The binder covers a mixed surface on a DUF3006 domain-containing protein from Bacillota: a helix bearing both hydrophobic and basic side chains, and beside it a patch of strands and loops.

The target sequence is MKYSVDRIENDKIIVQNLETLQMEEISKDKIPFSVRDGDILKLENNTYQLDEAEKEKRKKRIQEKLNKLKQISNN

The starting binder is SREARRELIRILEQLAKKGPDSKEAQELYRRILELYKRSGMSKEDILDIVYQVFGDPAGEGYYRRIREVLQ

Predicted complex (target, then binder):
């Protein structure tokens, strides 16, 4: 299960579940590391981890879409 | 409007690098609102471009925030 960090509050982290698109809350007790908006988390063996590979994959997709739009805008 | 479209794309590229809720992103959202007010581009045109870049699943947080700024 994968999540995108939406925002960080005092005692919880608000995430979007990337399969259901529902907003969920995760207690900071369950995330014993720093997170920032836009980070991708994965839940494996009841443990949340940063998913750097998925984050990088999403960055590449965004840049590809931007490159296509730059080509169109030059017309 | 071509220049406005190019500026929008540059802003979106900077947003992708900075993340959706950084302090730099807040300035970039303000610049999108200014561009909307000055350029004659419709909200629909702006949001269509934003969705092509940040649409599900790649950038829902960006799209939602930009949609709210233009509301």
């Amino acid at each position: 299960m994968k999540y995108s960090v939406d925002r960080i509050e005092n005692d919880k982290i608000i995430v979007q579940n990337l399969e259901t698109l529902q907003m969920e809350e995760i207690s900071k007790d369950k995330i014993p590391f720093s997170v920032r908006d836009g980070d991708i988390l994965k839940l494996e063996n009841n443990t949340y981890q940063l998913d750097e590979a998925e984050k990088e994959k999403r960055k590449k997709r965004i840049q590809e879409k931007l490159n296509k739009l730059k080509q169109i805008s030059n017309n | 409007s071509r220049e406005a479209r190019r500026e929008l794309i540059r802003i979106l590229e900077q947003l992708a690098k900075k993340g959706p809720d950084s302090k730099e992103a807040q300035e970039l959202y303000r610049r999108i609102l200014e561009l909307y007010k000055r350029s004659g581009m419709s909200k629909e045109d702006i949001l269509d471009i934003v969705y092509q870049v940040f649409g599900d699943p790649a950038g829902e947080g960006y799209y939602r925030r930009i949609r709210e700024v233009l509301q």

Every structure and change in binding described here is a computer model's prediction, not an experimental observation. Each round makes substitutions in the running best, which at first is the starting binder.

Does D21Y+Q52I bind more tightly or more loosely than the running best? Neither; it is predicted to bind about as well, and is set aside. In a binder loop, D21 lies against the like-charged target D37. Tyrosine keeps that contact without the charge and hydrogen bonds to target D6. In helix 3, isoleucine rests on target L69 as glutamine did. Each substitution may be neutral, or their effects may cancel.

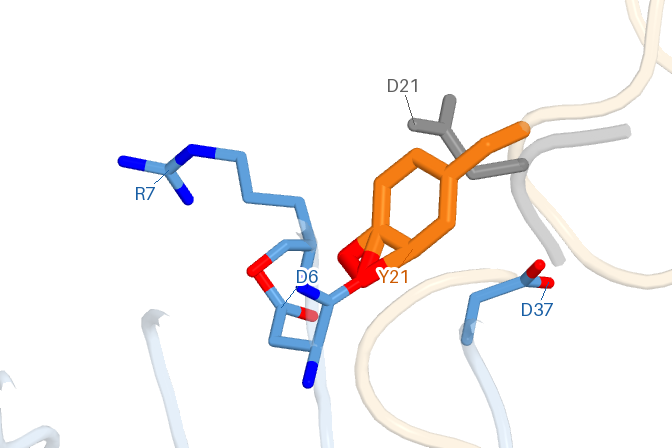
D21Y is shown near target D6, R7 and D37, with the old side chain gray, the new one orange and target residues blue. These views use one predicted model apiece and draw its polar contacts as dashes; the discussion ignores those that don't recur across predictions.

Is E13V+E60Q a neutral change? No, it is predicted to be detrimental, and the model cannot place this binder with confidence. In helix 1, E13 hydrogen bonds to target Q63, lies against L66 and forms a salt bridge with K70. Valine can supply neither polar interaction. E60, in helix 4, only grazes target Q16, so E13V is the likelier cause.

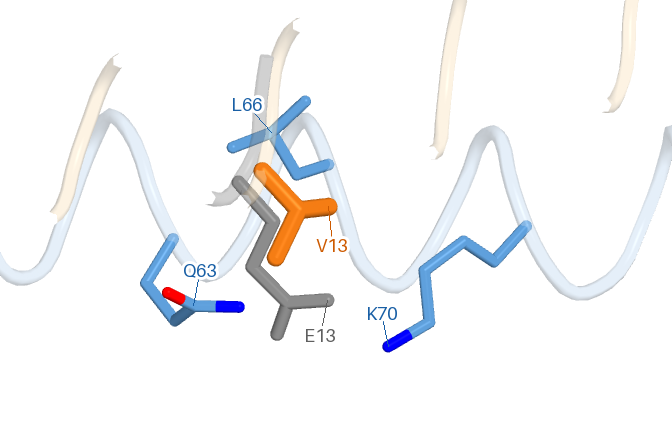
E13V is shown with target Q63, L66 and K70.

Does A16S+E60Q gain or lose affinity? It gains predicted affinity and becomes the running best. In helix 1, serine brushes target I62 and L66 much as alanine did, while Q60 makes no lasting contact. These contacts neither explain the gain nor divide the credit. Still, E60Q is tolerated here, which strengthens the case against E13V.

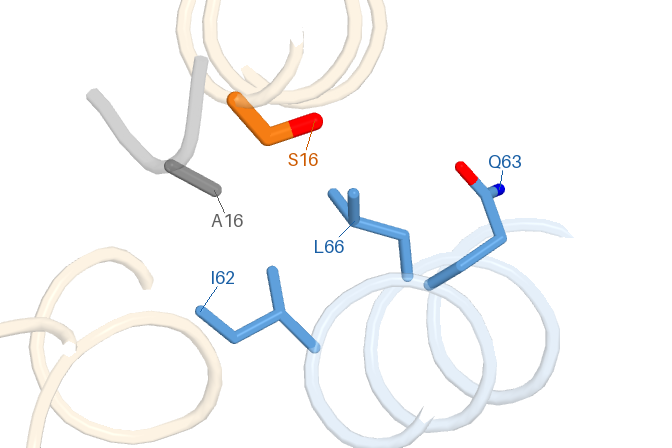
A16S is shown with target I62, Q63 and L66.

Suppose we swap in F54Q. Would that be an upgrade? No, the model calls it a downgrade. The helix 3 phenylalanine sits against target I62, which glutamine hardly reaches. Binder P57 and A58 also lose their hold on target L18 and R58, respectively. The hydrophobic ring probably both covers I62 and positions the loop that follows.

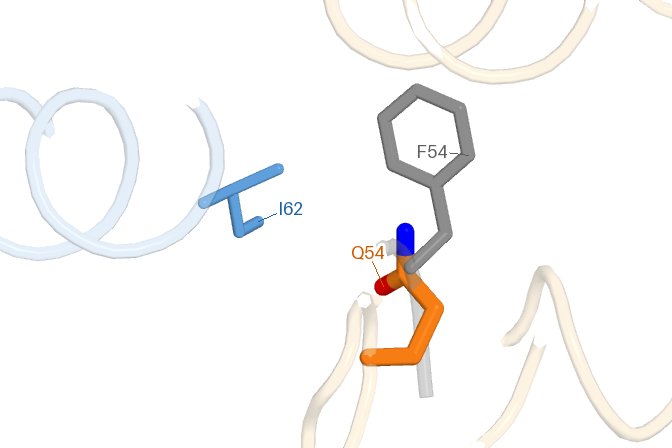
F54Q is shown with target I62.

Is R65E a stronger binder or a weaker one? A weaker one, by prediction. R65, in helix 4, forms a salt bridge with target D37, whereas glutamate finds no stable partner. Reversing the charge likely removes an attraction to this acidic patch.

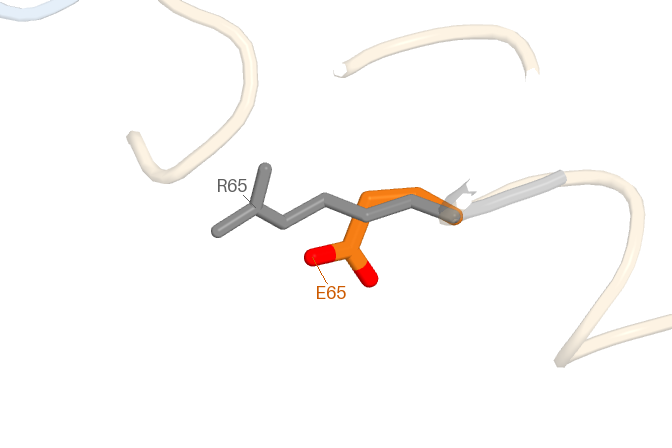
R65E is shown with the old binder laid onto the new pose and no target residue close enough to draw.

What is the verdict on K43R? Very favourable: predicted binding improves greatly, and this becomes the running best. Yet neither lysine nor arginine at this helix 3 position keeps in touch with the target. Elsewhere, binder Q60 settles against target Q16. The effect may be indirect, and the contacts leave its size unexplained.

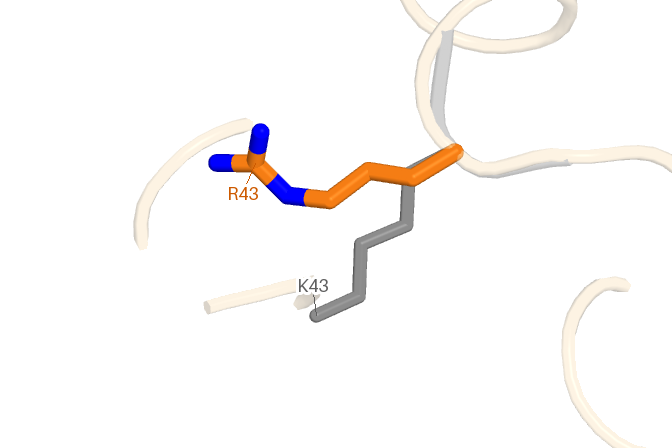
K43R is shown with the old binder laid onto the new pose and no target residue within drawing range.

Does K17Q bind more tightly or more loosely? Far more loosely, the model says. K17, in helix 1, has no regular target contact, and glutamine merely skims target Q63. The nearby loop changes, however: binder D21 and S22 lose their backbone hydrogen bonds to target D37, and D21 leaves target R7 while its charge sits close to D37. Binder R65 gains a salt bridge with D37, apparently too little compensation. Lysine may help hold the loop in place.

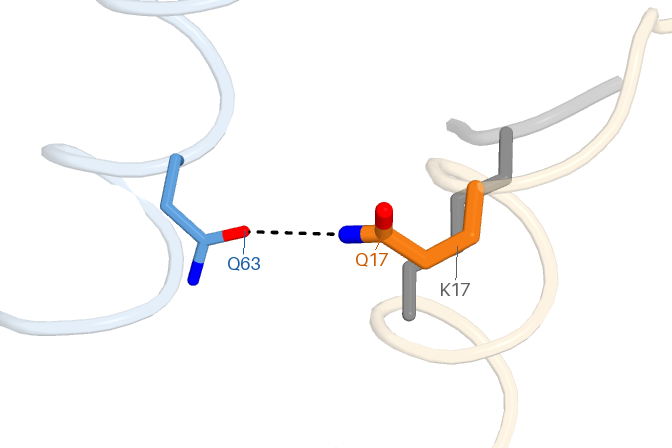
K17Q is shown with target Q63.

Is I9W+I49S neutral for binding? No, the computed effect is detrimental. In helix 1, tryptophan extends the isoleucine's contact with target L69 to K70 and S73. In helix 3, serine gives up a faint contact with the same L69. The ring may be too bulky, or serine may weaken the binder's hydrophobic packing; this round cannot separate them.

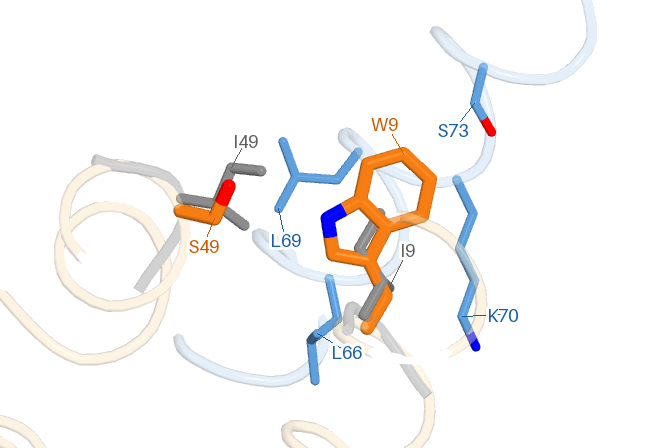
I9W+I49S is shown with target L66, L69, K70 and S73.

Does S16Y+Q60D gain or lose affinity? It loses a great deal of predicted affinity, and no reliable pose emerges. Tyrosine might crowd target I62 and L66, which binder S16 only brushes. Aspartate, shorter and charged, might not preserve binder Q60's contact with target Q16. Either could be responsible.

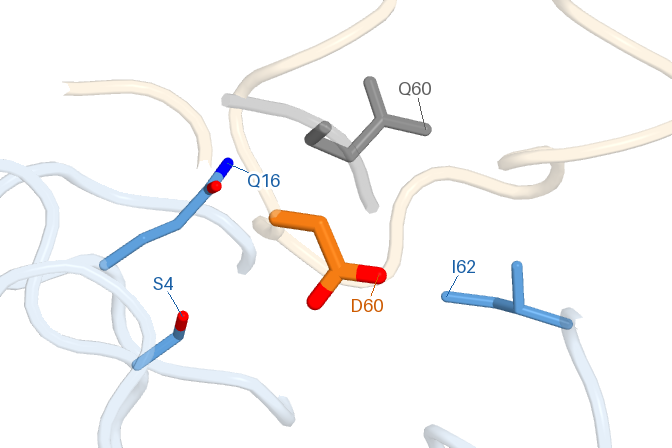
Q60D is shown with target S4, Q16 and I62, the variant laid onto the earlier design's pose.

Would R6T be an upgrade? No, the prediction is more of a wash, and R6 stays. This helix 1 arginine hydrogen bonds to the side chain and backbone of target S73, which threonine scarcely touches. Meanwhile, binder I9 picks up target K70. Those hydrogen bonds at the rim seem dispensable, perhaps because water can replace them.

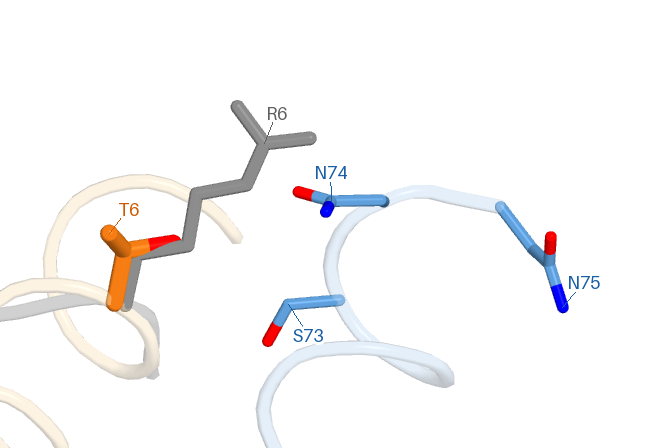
R6T is shown with target S73, N74 and N75.

Which describes I9V+D21K, stronger or weaker? Much weaker, in the model. Valine still meets target L69 and adds K70. Lysine, however, puts a positive charge beside target R7 and loses D21's backbone hydrogen bond to target D37. Binder P57, Q60 and R65 also shed contacts. Repulsion is a plausible cause, although I9V may contribute.

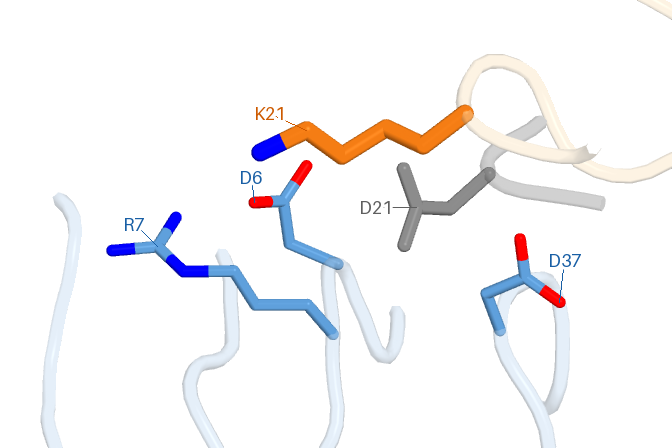
D21K is shown with target D6, R7 and D37.

And the verdict on P20K? Unfavourable, with weaker predicted binding. The loop proline rests on target D37. Lysine adds a salt bridge and a backbone hydrogen bond there, touches target D6 and hydrogen bonds to the backbone of V5. But binder D21 loses its contacts with target R7 and D37. Proline's rigidity may be worth more than the new interactions.

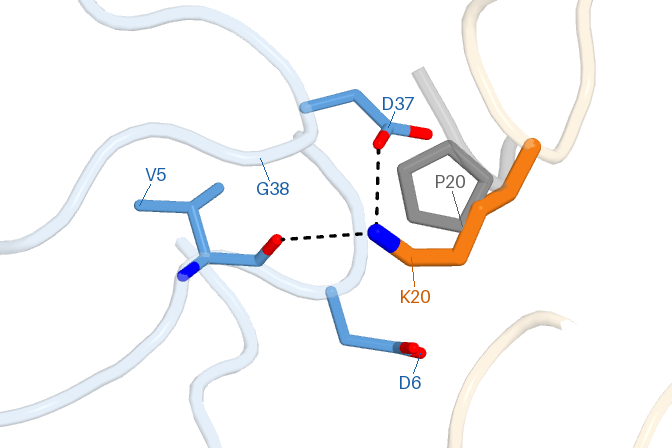
P20K is shown with target V5, D6, D37 and G38.

Does D21Y on its own bind more tightly or more loosely? Far more loosely, according to the prediction. Tyrosine lies against target D6 and R7 but loses the backbone hydrogen bond to D37, and binder R65 loses its hydrogen bond to the backbone of target D6. Recall that D21Y+Q52I was neutral in the starting binder, where D21 lacked that bond to D37. There may now be more to lose, or Q52I may have masked the cost.

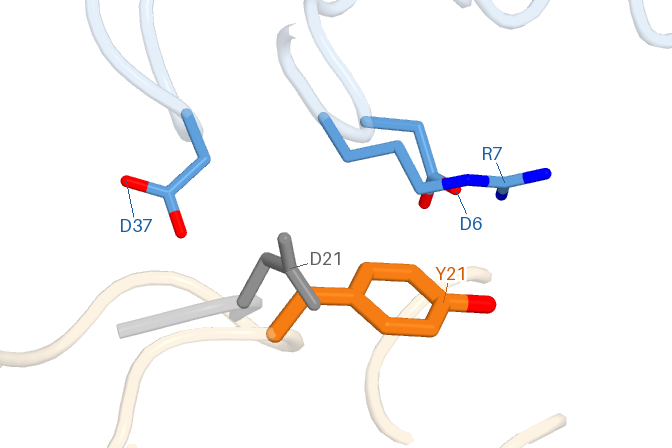
D21Y is shown with target D6, R7 and D37.

Is P20S+R64L a neutral change? No, it is predicted to be severely detrimental. Serine trades the proline's packing against target D37 for a backbone hydrogen bond. Leucine, in helix 4, abolishes R64's salt bridge with target D6, and binder P57 slips off target L18. A looser loop and a missing charge could both matter.

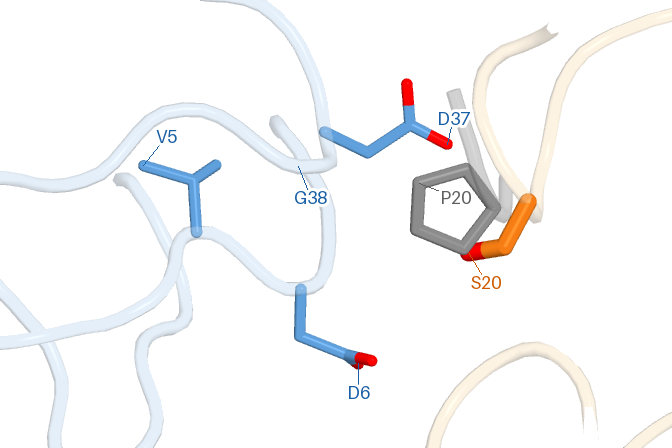
P20S is shown with target V5, D6, D37 and G38.

Does A58K gain or lose affinity? Its predicted affinity falls sharply. Binder A58, in the loop before helix 4, nestles against target R58, whereas lysine only glances off target Q16 and L21. Binder P57 loses target L18 and L21, and binder Q60 loses target Q16. A long, positive side chain near the target's arginine probably displaces the loop.

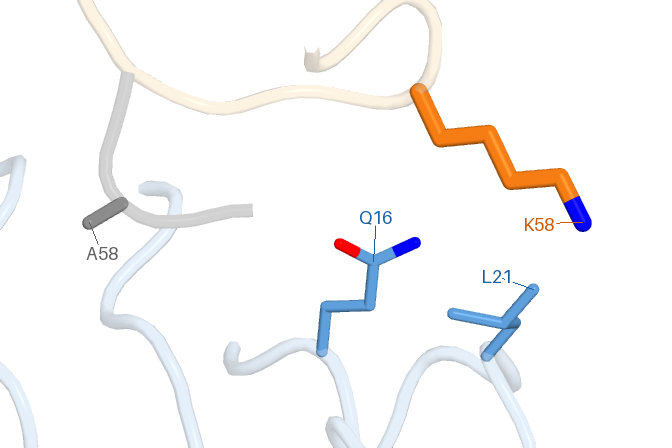
A58K is shown with target Q16 and L21, the old binder laid onto the new pose.

Suppose we swap in G59D. Is that an upgrade? Yes, a predicted upgrade, and it becomes the running best. The loop glycine has no lasting target contact, while aspartate lies against target R58 and I62 and forms a salt bridge with that arginine. Binder S16 gains a backbone hydrogen bond to target R58, and binder V53 reaches target I62. These gains seem to outweigh the loss of binder D56's and A58's contacts with target R58 and of binder E13's hydrogen bond to target Q63.

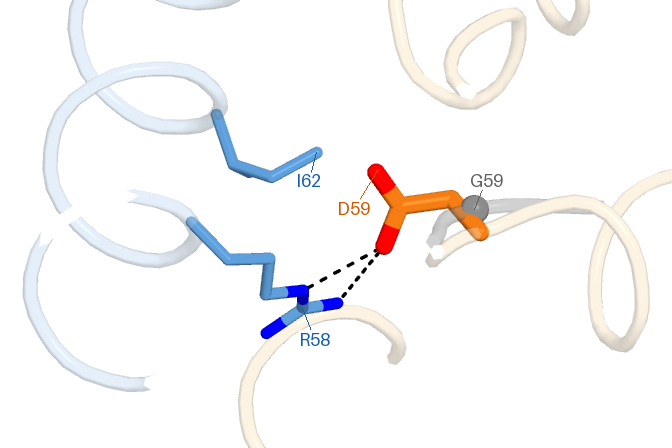
G59D is shown with target R58 and I62.

The best design overall carries A16S+K43R+G59D+E60Q and is predicted to bind far better than the start, with a confidently modelled interface.

Its sequence is SREARRELIRILEQLSKKGPDSKEAQELYRRILELYKRSGMSREDILDIVYQVFGDPADQGYYRRIREVLQ

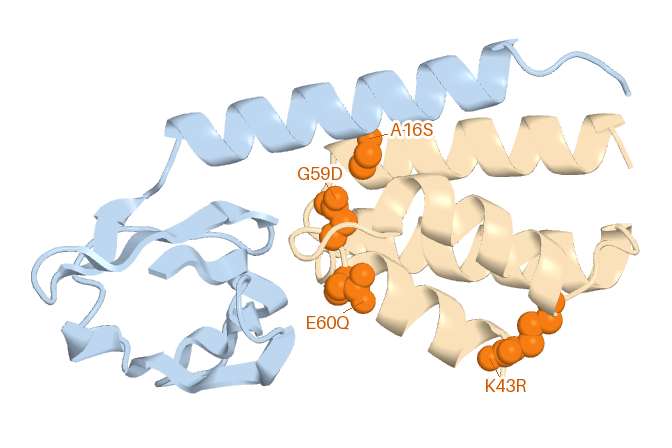
The final complex is shown with the target pale blue, the binder pale orange and the side chains that differ from the start as orange spheres.

So what does this target want? Along its helix, the predictions favor hydrophobic cover for I62, L66 and L69, supplied by binder I9, V53 and especially F54. They favor acidic partners for the helix's basic residues: binder E13 for target K70, D56 for R61 and K65, and D59 for R58. On the neighbouring patch, they favor binder R64 and R65 near target D6, an intact P20, D21 and S22 loop against target D37, and binder P57 and a small A58 against target L18.

They also favor keeping binder K17 and R43, although neither steadily touches the target, and the pairing of S16 with Q60. They disfavor glutamine in place of binder F54, an acid at binder position 65, lysine at 20 or 58, and tyrosine at 21 once that loop is seated. Above all, they warn against adding a contact at the expense of those its neighbours already make.